# Reshaping a minibinder for a MarR family regulator

The target is a MarR family transcriptional regulator from Marinobacterium, possibly a single domain of it.

Target sequence: MQFDDCLFFHLTTAARCASRYWKQAVCDFGITGVQAMVLNVLHEQEGVSAASLGKKACLDSATLSGVLDRLERDRLLQRAPCSEDGRAIRVSLTPEGRELAARVHTRMEEANSTYSERLSTAELRQLQRLLTKLQ

Starting 70-residue minibinder: PEGFRDLSRSELFIALMMLNLYSAMRDFYGPDLSPDRVAELTAREFDGSPEMRRLAKVARREYEEEAANQ

Backbone model:
Amino acid sequence: MQFDDCLFFHLTTAARCASRYWKQAVCDFGITGVQAMVLNVLHEQEGVSAASLGKKACLDSATLSGVLDRLERDRLLQRAPCSEDGRAIRVSLTPEGRELAARVHTRMEEANSTYSERLSTAELRQLQRLLTKLQ
Amino acid sequence: PEGFRDLSRSELFIALMMLNLYSAMRDFYGPDLSPDRVAELTAREFDGSPEMRRLAKVARREYEEEAANQ
């Protein structure tokens, strides 16, 4: 069991590096990386159910609930019953949240582009395909 | 307390992978996940046994020591 031969070790090492990078990319907004991800999903599609948001962000319900509580406490989003299903909760951005989410979206695109400069375009496309095969 | 220097070679290999996973989650989630929750999730990725929970605590301690040293 050699470190150099262990794919799990290499993937987790890369994830640690990436997570530190994303944390730094959004820290001046006063938010965490996961908060930035949730805001980015809502930037693309407001009014989604909390369940759909969890799937899109790959978060379990307990984790998502905590993130939403903080964002709502900061007045960046609000939750309301879904008009189509009174038991479902829909999540929408406030005006302040919409403004921040747009800025976060742009910052994340810039950060992803800068981080990816470590790889050629061909390497990045191949890496993305290979990582998908491992999921 | 038990540290990386107290681990067998196989335990150290696991604990280093746990440190990577634990650190990635702590850095990404920040206060949105508690350290206890992150340690639990880390141990579950390896099987969640008492032994894996023990090693996850060693990894958490290493993370906290590194953070304290900047």

The binder's first helix runs from a hydrophobic patch on the target (Phe3, Cys6, Phe8, Phe9) past target Thr12 and Thr13 to the basic stretch of Arg16, Arg20 and Lys23. The end of this helix and the following loop meet the target around Val34, Thr63 and Arg70.

All structures here are models, and every gain, loss or tie in binding is computed rather than measured. Each variant is built on and compared with the reference, the best design so far.

## The first helix and its adjoining loop

Ser23Pro with Tyr29Gln is predicted to weaken binding. In the reference, binder Ser23 rests against target Arg16, and binder Tyr29 against target Val34, Leu59 and Thr63. The variant cannot be placed reliably, so its contacts are unknown. Proline may disturb the helix, and glutamine lacks tyrosine's broad ring, but the two effects cannot be separated.

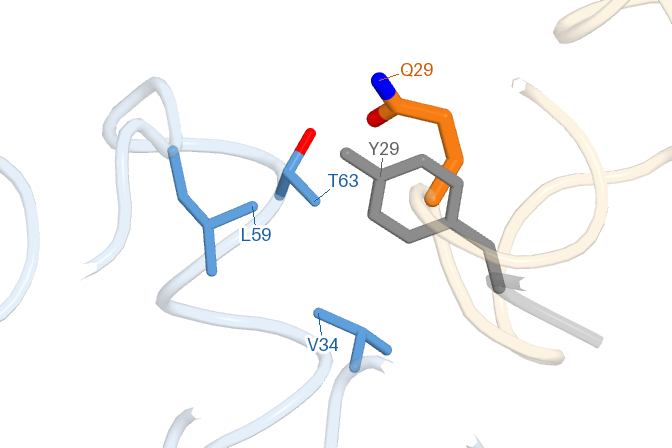
Tyr29Gln laid onto the reference pose near target Val34, Leu59 and Thr63, with the old side chain gray, the new one orange and target residues blue. The close-ups each come from a single predicted structure, whose polar contacts are dashed; the description keeps to bonds found in a majority of the models.

Combining Leu19Ile, Asn20Gln, Tyr29Phe and Asp32Ser gives a poorer predicted binder, with an uncertain pose. Binder Leu19 only grazes the target, but Asn20 hydrogen-bonds to target Thr12, Thr13 and Arg16. Binder Asp32 hydrogen-bonds to target Thr32 and Gln35 and forms a salt bridge with Arg70. A longer amide or the missing charge could upset these pairings, though the lost hydroxyl of Tyr29 may also matter.

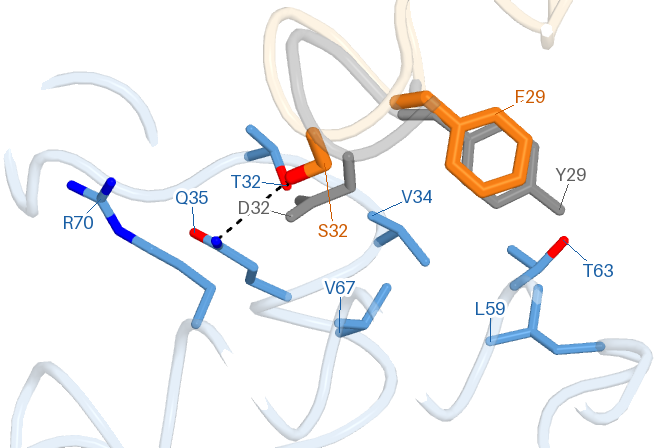
Asp32Ser and Tyr29Phe with target Thr32, Val34, Gln35, Leu59, Thr63, Val67 and Arg70.

With Phe28Leu alone, predicted affinity falls, and no dependable pose emerges. Binder Phe28 lies against target Gly33, Val34 and Met37, while its backbone hydrogen-bonds to the backbone of Gly33 and Val34. Leucine is also hydrophobic, but probably too small to fill the ring's place.

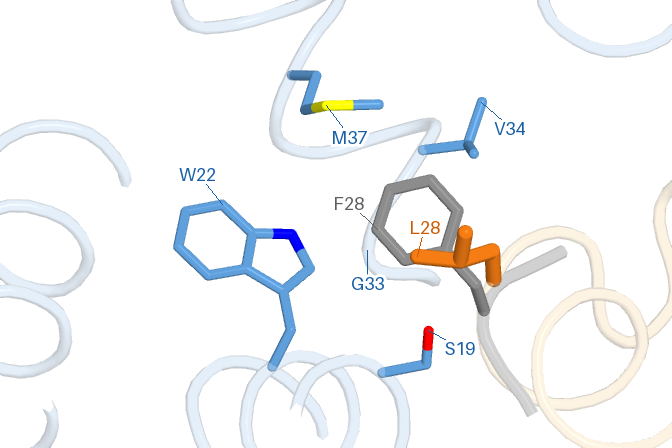
Phe28Leu with target Ser19, Trp22, Gly33, Val34 and Met37.

Leu21Val leaves predicted binding about the same. Valine sits against target Thr12, which leucine only brushes, while binder Ala24 loses contact with target Arg16. These small shifts may cancel, and the starting design remains the reference.

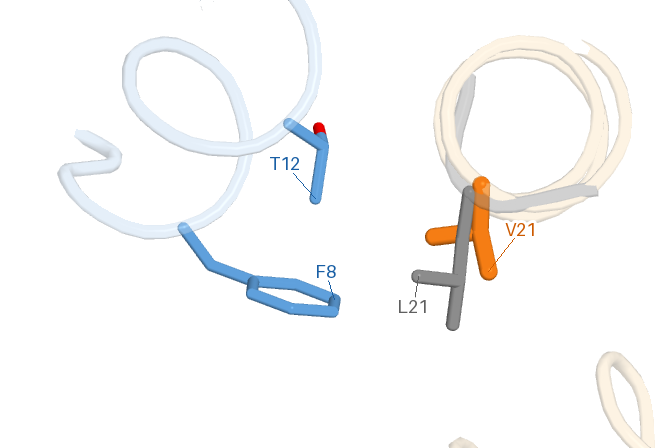
Leu21Val with target Phe8 and Thr12.

For Tyr29Arg, Pro31Lys, Arg37Glu and Glu66Ala together, predicted binding is weaker, and the pose is unresolved. Binder Tyr29 and Pro31, which touches target Thr32, both give way to positive side chains. The other mutations remove the binder's half of the salt bridges from Arg37 to target Asp60 and from Glu66 to target Arg16. Glutamate at 37 might even repel Asp60, but no single cause can be picked out.

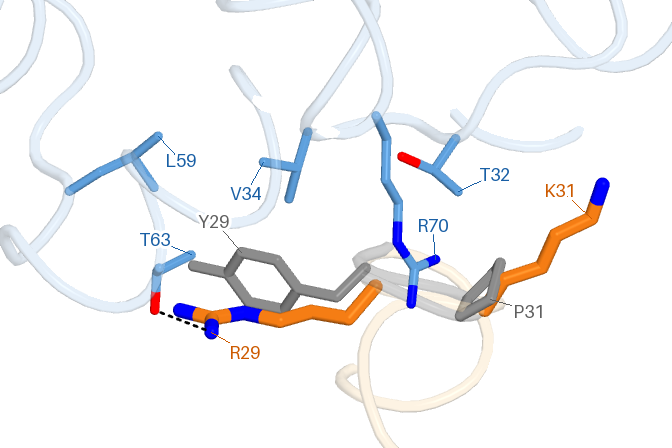
Tyr29Arg and Pro31Lys with target Thr32, Val34, Leu59, Thr63 and Arg70.

## Along the basic stretch and the hydrophobic patch

Asp27Tyr is predicted to strengthen binding. Binder Asp27 touches target Ser19 and forms a salt bridge with Lys23. Tyrosine gives up the bridge but lies against both residues and reaches target Arg20, while binder Asn20 loses its hydrogen bond to target Arg16. Arginine and lysine have long hydrocarbon stems, and covering them with a ring is plausibly worth more than an exposed charge pair. This variant becomes the reference.

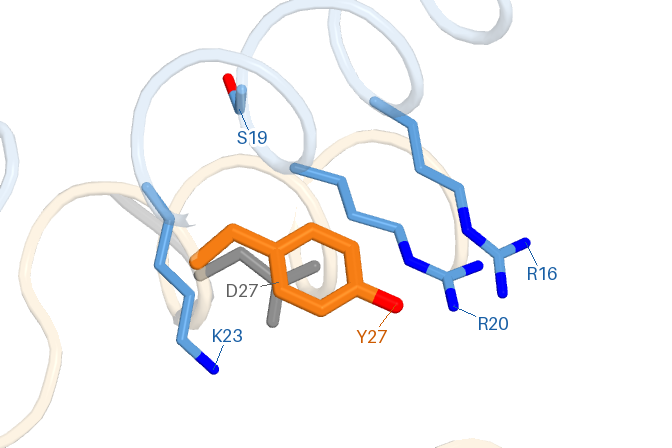
Asp27Tyr with target Arg16, Ser19, Arg20 and Lys23.

Phe13Leu with Leu41Met makes little difference to predicted affinity and is not kept. Binder Phe13 touches target Phe3 and Cys6, whereas leucine retains only Phe3, so the ring seems dispensable. Position 41, in the binder's second helix, has no lasting target contact with either side chain.

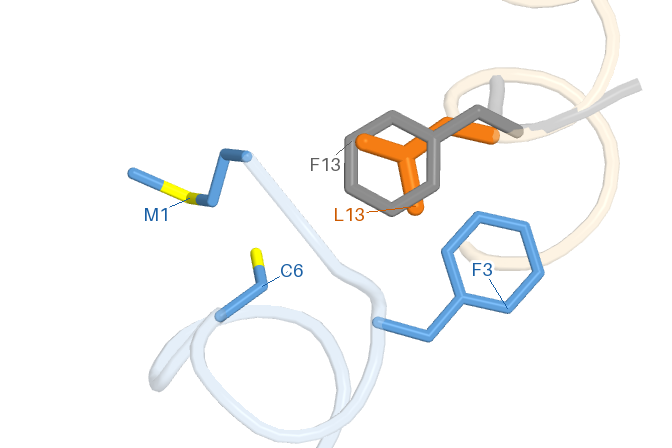
Phe13Leu with target Met1, Phe3 and Cys6.

Leu41Met by itself also leaves predicted binding essentially unchanged. Neither residue engages the target steadily, and the reference keeps its leucine.

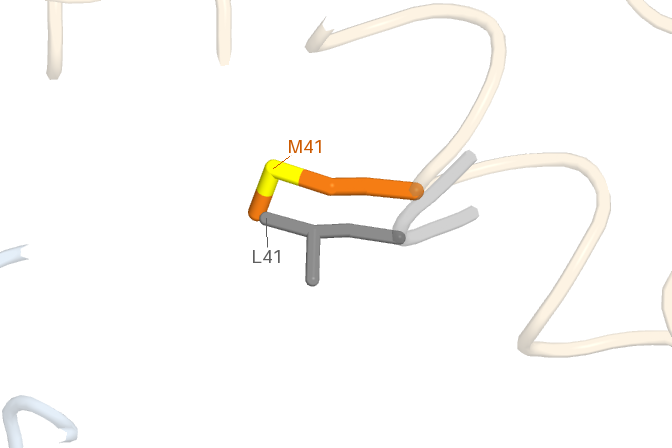
Leu41Met, with no target residue close enough to be drawn.

The variant carrying Phe13Leu, Leu16Ala, Ser23Ala and Asp47Gly is a better predicted binder and takes over as the reference. Binder Leu13 here keeps both target Phe3 and Cys6. Binder Ala16, although smaller than leucine, touches target Phe9 as well as Phe3. Binder Ala23 retains serine's contact with target Arg16, which binder Asn20 now also leans against, and loop position 47 stays off the interface. Smaller side chains may let the helix settle closer, and alanine favors helices more than serine does, but the gain belongs to the set as a whole.

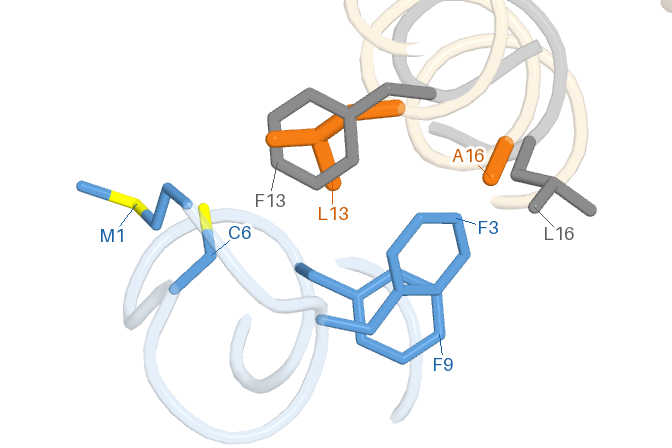
Phe13Leu and Leu16Ala with target Met1, Phe3, Cys6 and Phe9.

When Phe28Leu is made on this reference, predicted binding is weaker. Binder Phe28 now nestles among target Trp22, Gly33, Val34 and Met37. Leucine loses that packing and touches target Ser19 instead, keeping the backbone hydrogen bond to Val34 but not to Gly33. The same result in two backgrounds suggests that this pocket needs the large, flat ring.

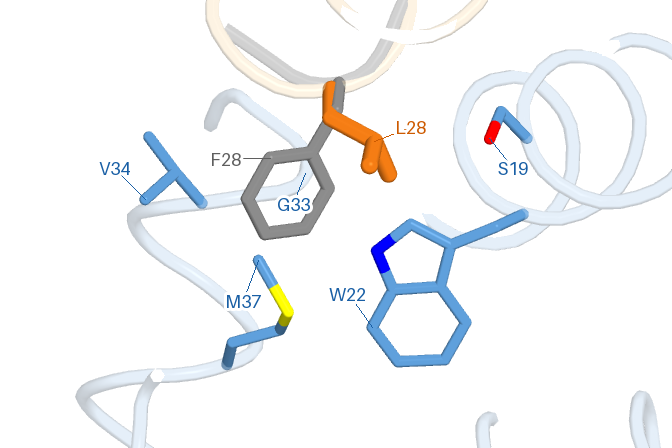
Phe28Leu with target Ser19, Trp22, Gly33, Val34 and Met37.

Ala23Glu with Tyr27Gln lowers predicted affinity. Binder Glu23 adds a salt bridge to target Arg20, and Gln27 keeps tyrosine's neighbors while hydrogen-bonding to target Lys23. However, target Arg16 loses its packing with binder Asn20 and its salt bridge with binder Glu66. The new polar links apparently fail to repay these losses and the removal of the ring.

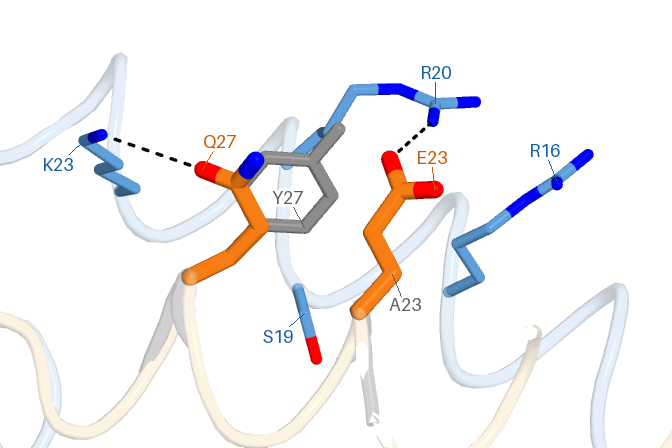
Tyr27Gln and Ala23Glu with target Arg16, Ser19, Arg20 and Lys23.

With Arg9Gln, Leu13Ala, Tyr29Arg and Leu33Arg, predicted binding is far weaker, and the binder's position is uncertain. In the reference, binder Arg9 and Leu33 only skim target Gln2 and Thr63, respectively. The likelier costs are shrinking Leu13 beside target Phe3 and Cys6, and putting a charge where Tyr29 covers target Val34 and Leu59, though neither is tested alone.

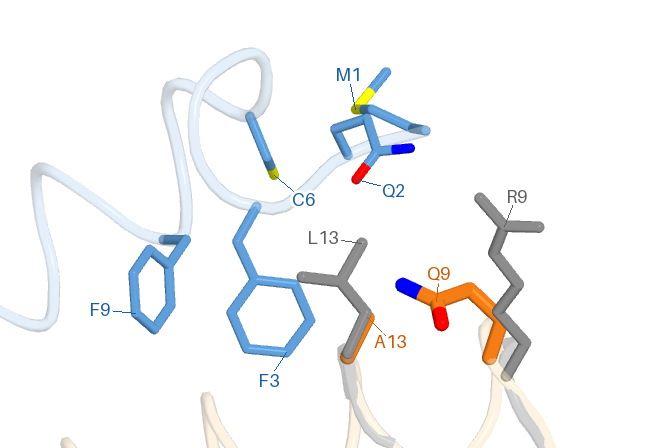
Leu13Ala and Arg9Gln laid onto the reference pose near target Met1, Gln2, Phe3, Cys6 and Phe9.

Ala16Pro yields a poorer predicted binder. Proline still touches target Phe3 and Phe9, and binder Leu33 gains contact with target Thr63, but binder Leu13 loses target Cys6. Proline cannot donate the backbone hydrogen bond that a helix needs, so local distortion is a reasonable explanation.

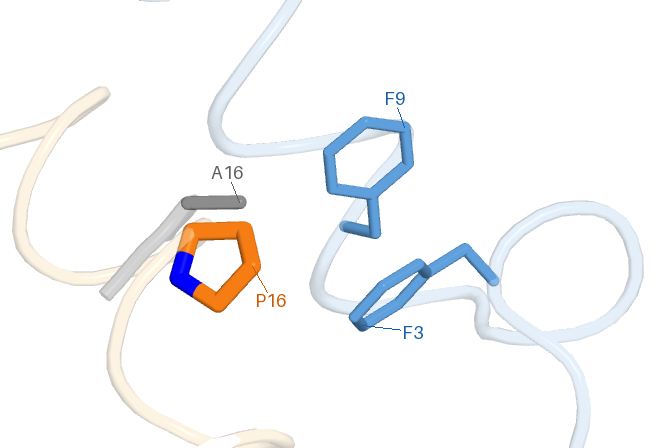
Ala16Pro with target Phe3 and Phe9.

## Behind the interface and along the loop

Met25Lys with Val38Ile raises predicted affinity, and both are carried forward. These positions, in the binder's first and second helices, have no stable target contact before or after. The contacts do not explain the gain, which may arise within the binder's own fold.

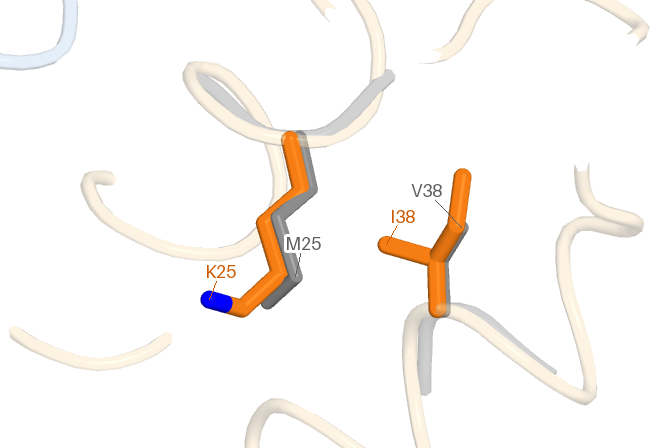
Met25Lys and Val38Ile, with no target residue close enough to be drawn.

Leu41Met, made in this background, is predicted to strengthen binding and joins the reference. Methionine still makes no steady target contact, but target Thr32 now packs against binder Asp32 instead of Pro31. The effect looks indirect. Since the same mutation was neutral earlier, it seems to depend on the intervening changes, perhaps the nearby Ile38.

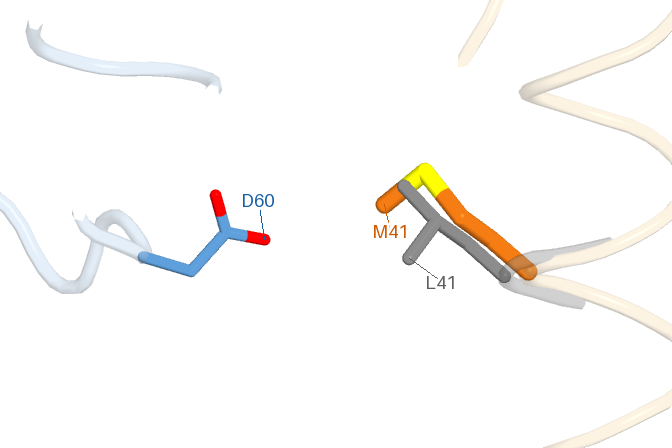
Leu41Met with target Asp60.

With Pro31Asp, predicted binding is stronger, and the mutation is kept. Binder Pro31 by now scarcely reaches target Thr32, whereas Asp31 makes a hydrogen bond involving the backbone with target Arg70. Elsewhere, binder Leu12 comes against target Phe3. Removing proline may free the loop to adjust, and a negative charge should suit the neighborhood of an arginine.

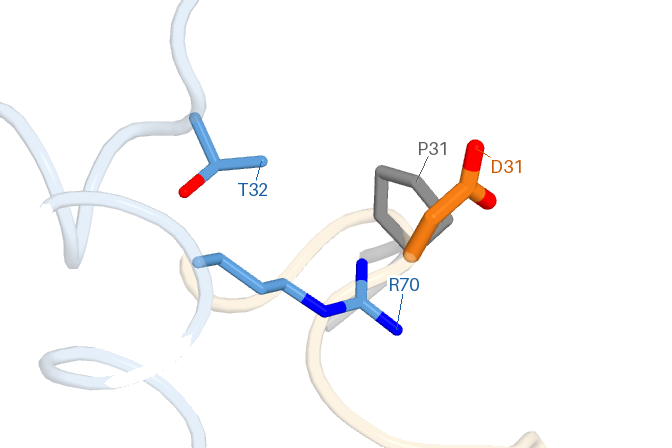
Pro31Asp with target Thr32 and Arg70.

## What the target asks of a binder

The best design overall carries Phe13Leu, Leu16Ala, Ser23Ala, Met25Lys, Asp27Tyr, Pro31Asp, Val38Ile, Leu41Met and Asp47Gly. It is a far better predicted binder than the starting design, and its interface is modelled with confidence.

Final sequence: PEGFRDLSRSELLIAAMMLNLYAAKRYFYGDDLSPDRIAEMTAREFGGSPEMRRLAKVARREYEEEAANQ

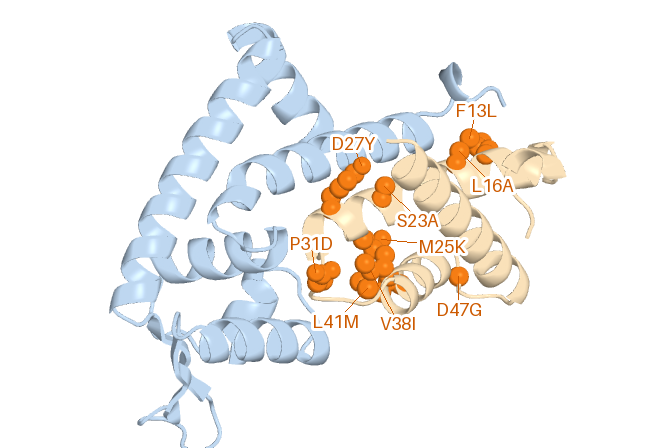
The whole final complex, with the target pale blue, the binder pale orange and side chains that differ from the start as orange spheres.

The predictions favor aromatic residues at the end of the binder's first helix: Tyr27 across target Ser19, Arg20 and Lys23, Phe28 in the pocket by target Trp22 and Met37, and Tyr29 over target Val34, Leu59 and Thr63. Positions 27 and 28 are supported by single mutations. Every variant that replaces Tyr29 is a poorer predicted binder, but each has other mutations too.

Against the target's hydrophobic patch, the models favor nonpolar side chains, with binder Leu12, Leu13 and Met17 around a small Ala16. The best design also keeps its polar pairings: binder Asn20 with target Thr12, Thr13 and Arg16, binder Asp31 and Asp32 with target Arg70, binder Arg37 with target Asp60, and binder Glu66 with target Arg16. Binder positions off the interface, such as 41, can help in the right background.

The predictions argue against proline within the first helix, against shrinking Phe28, and against trading the ring at 27 for polar contacts, even where the nearby positive charges seem to invite them.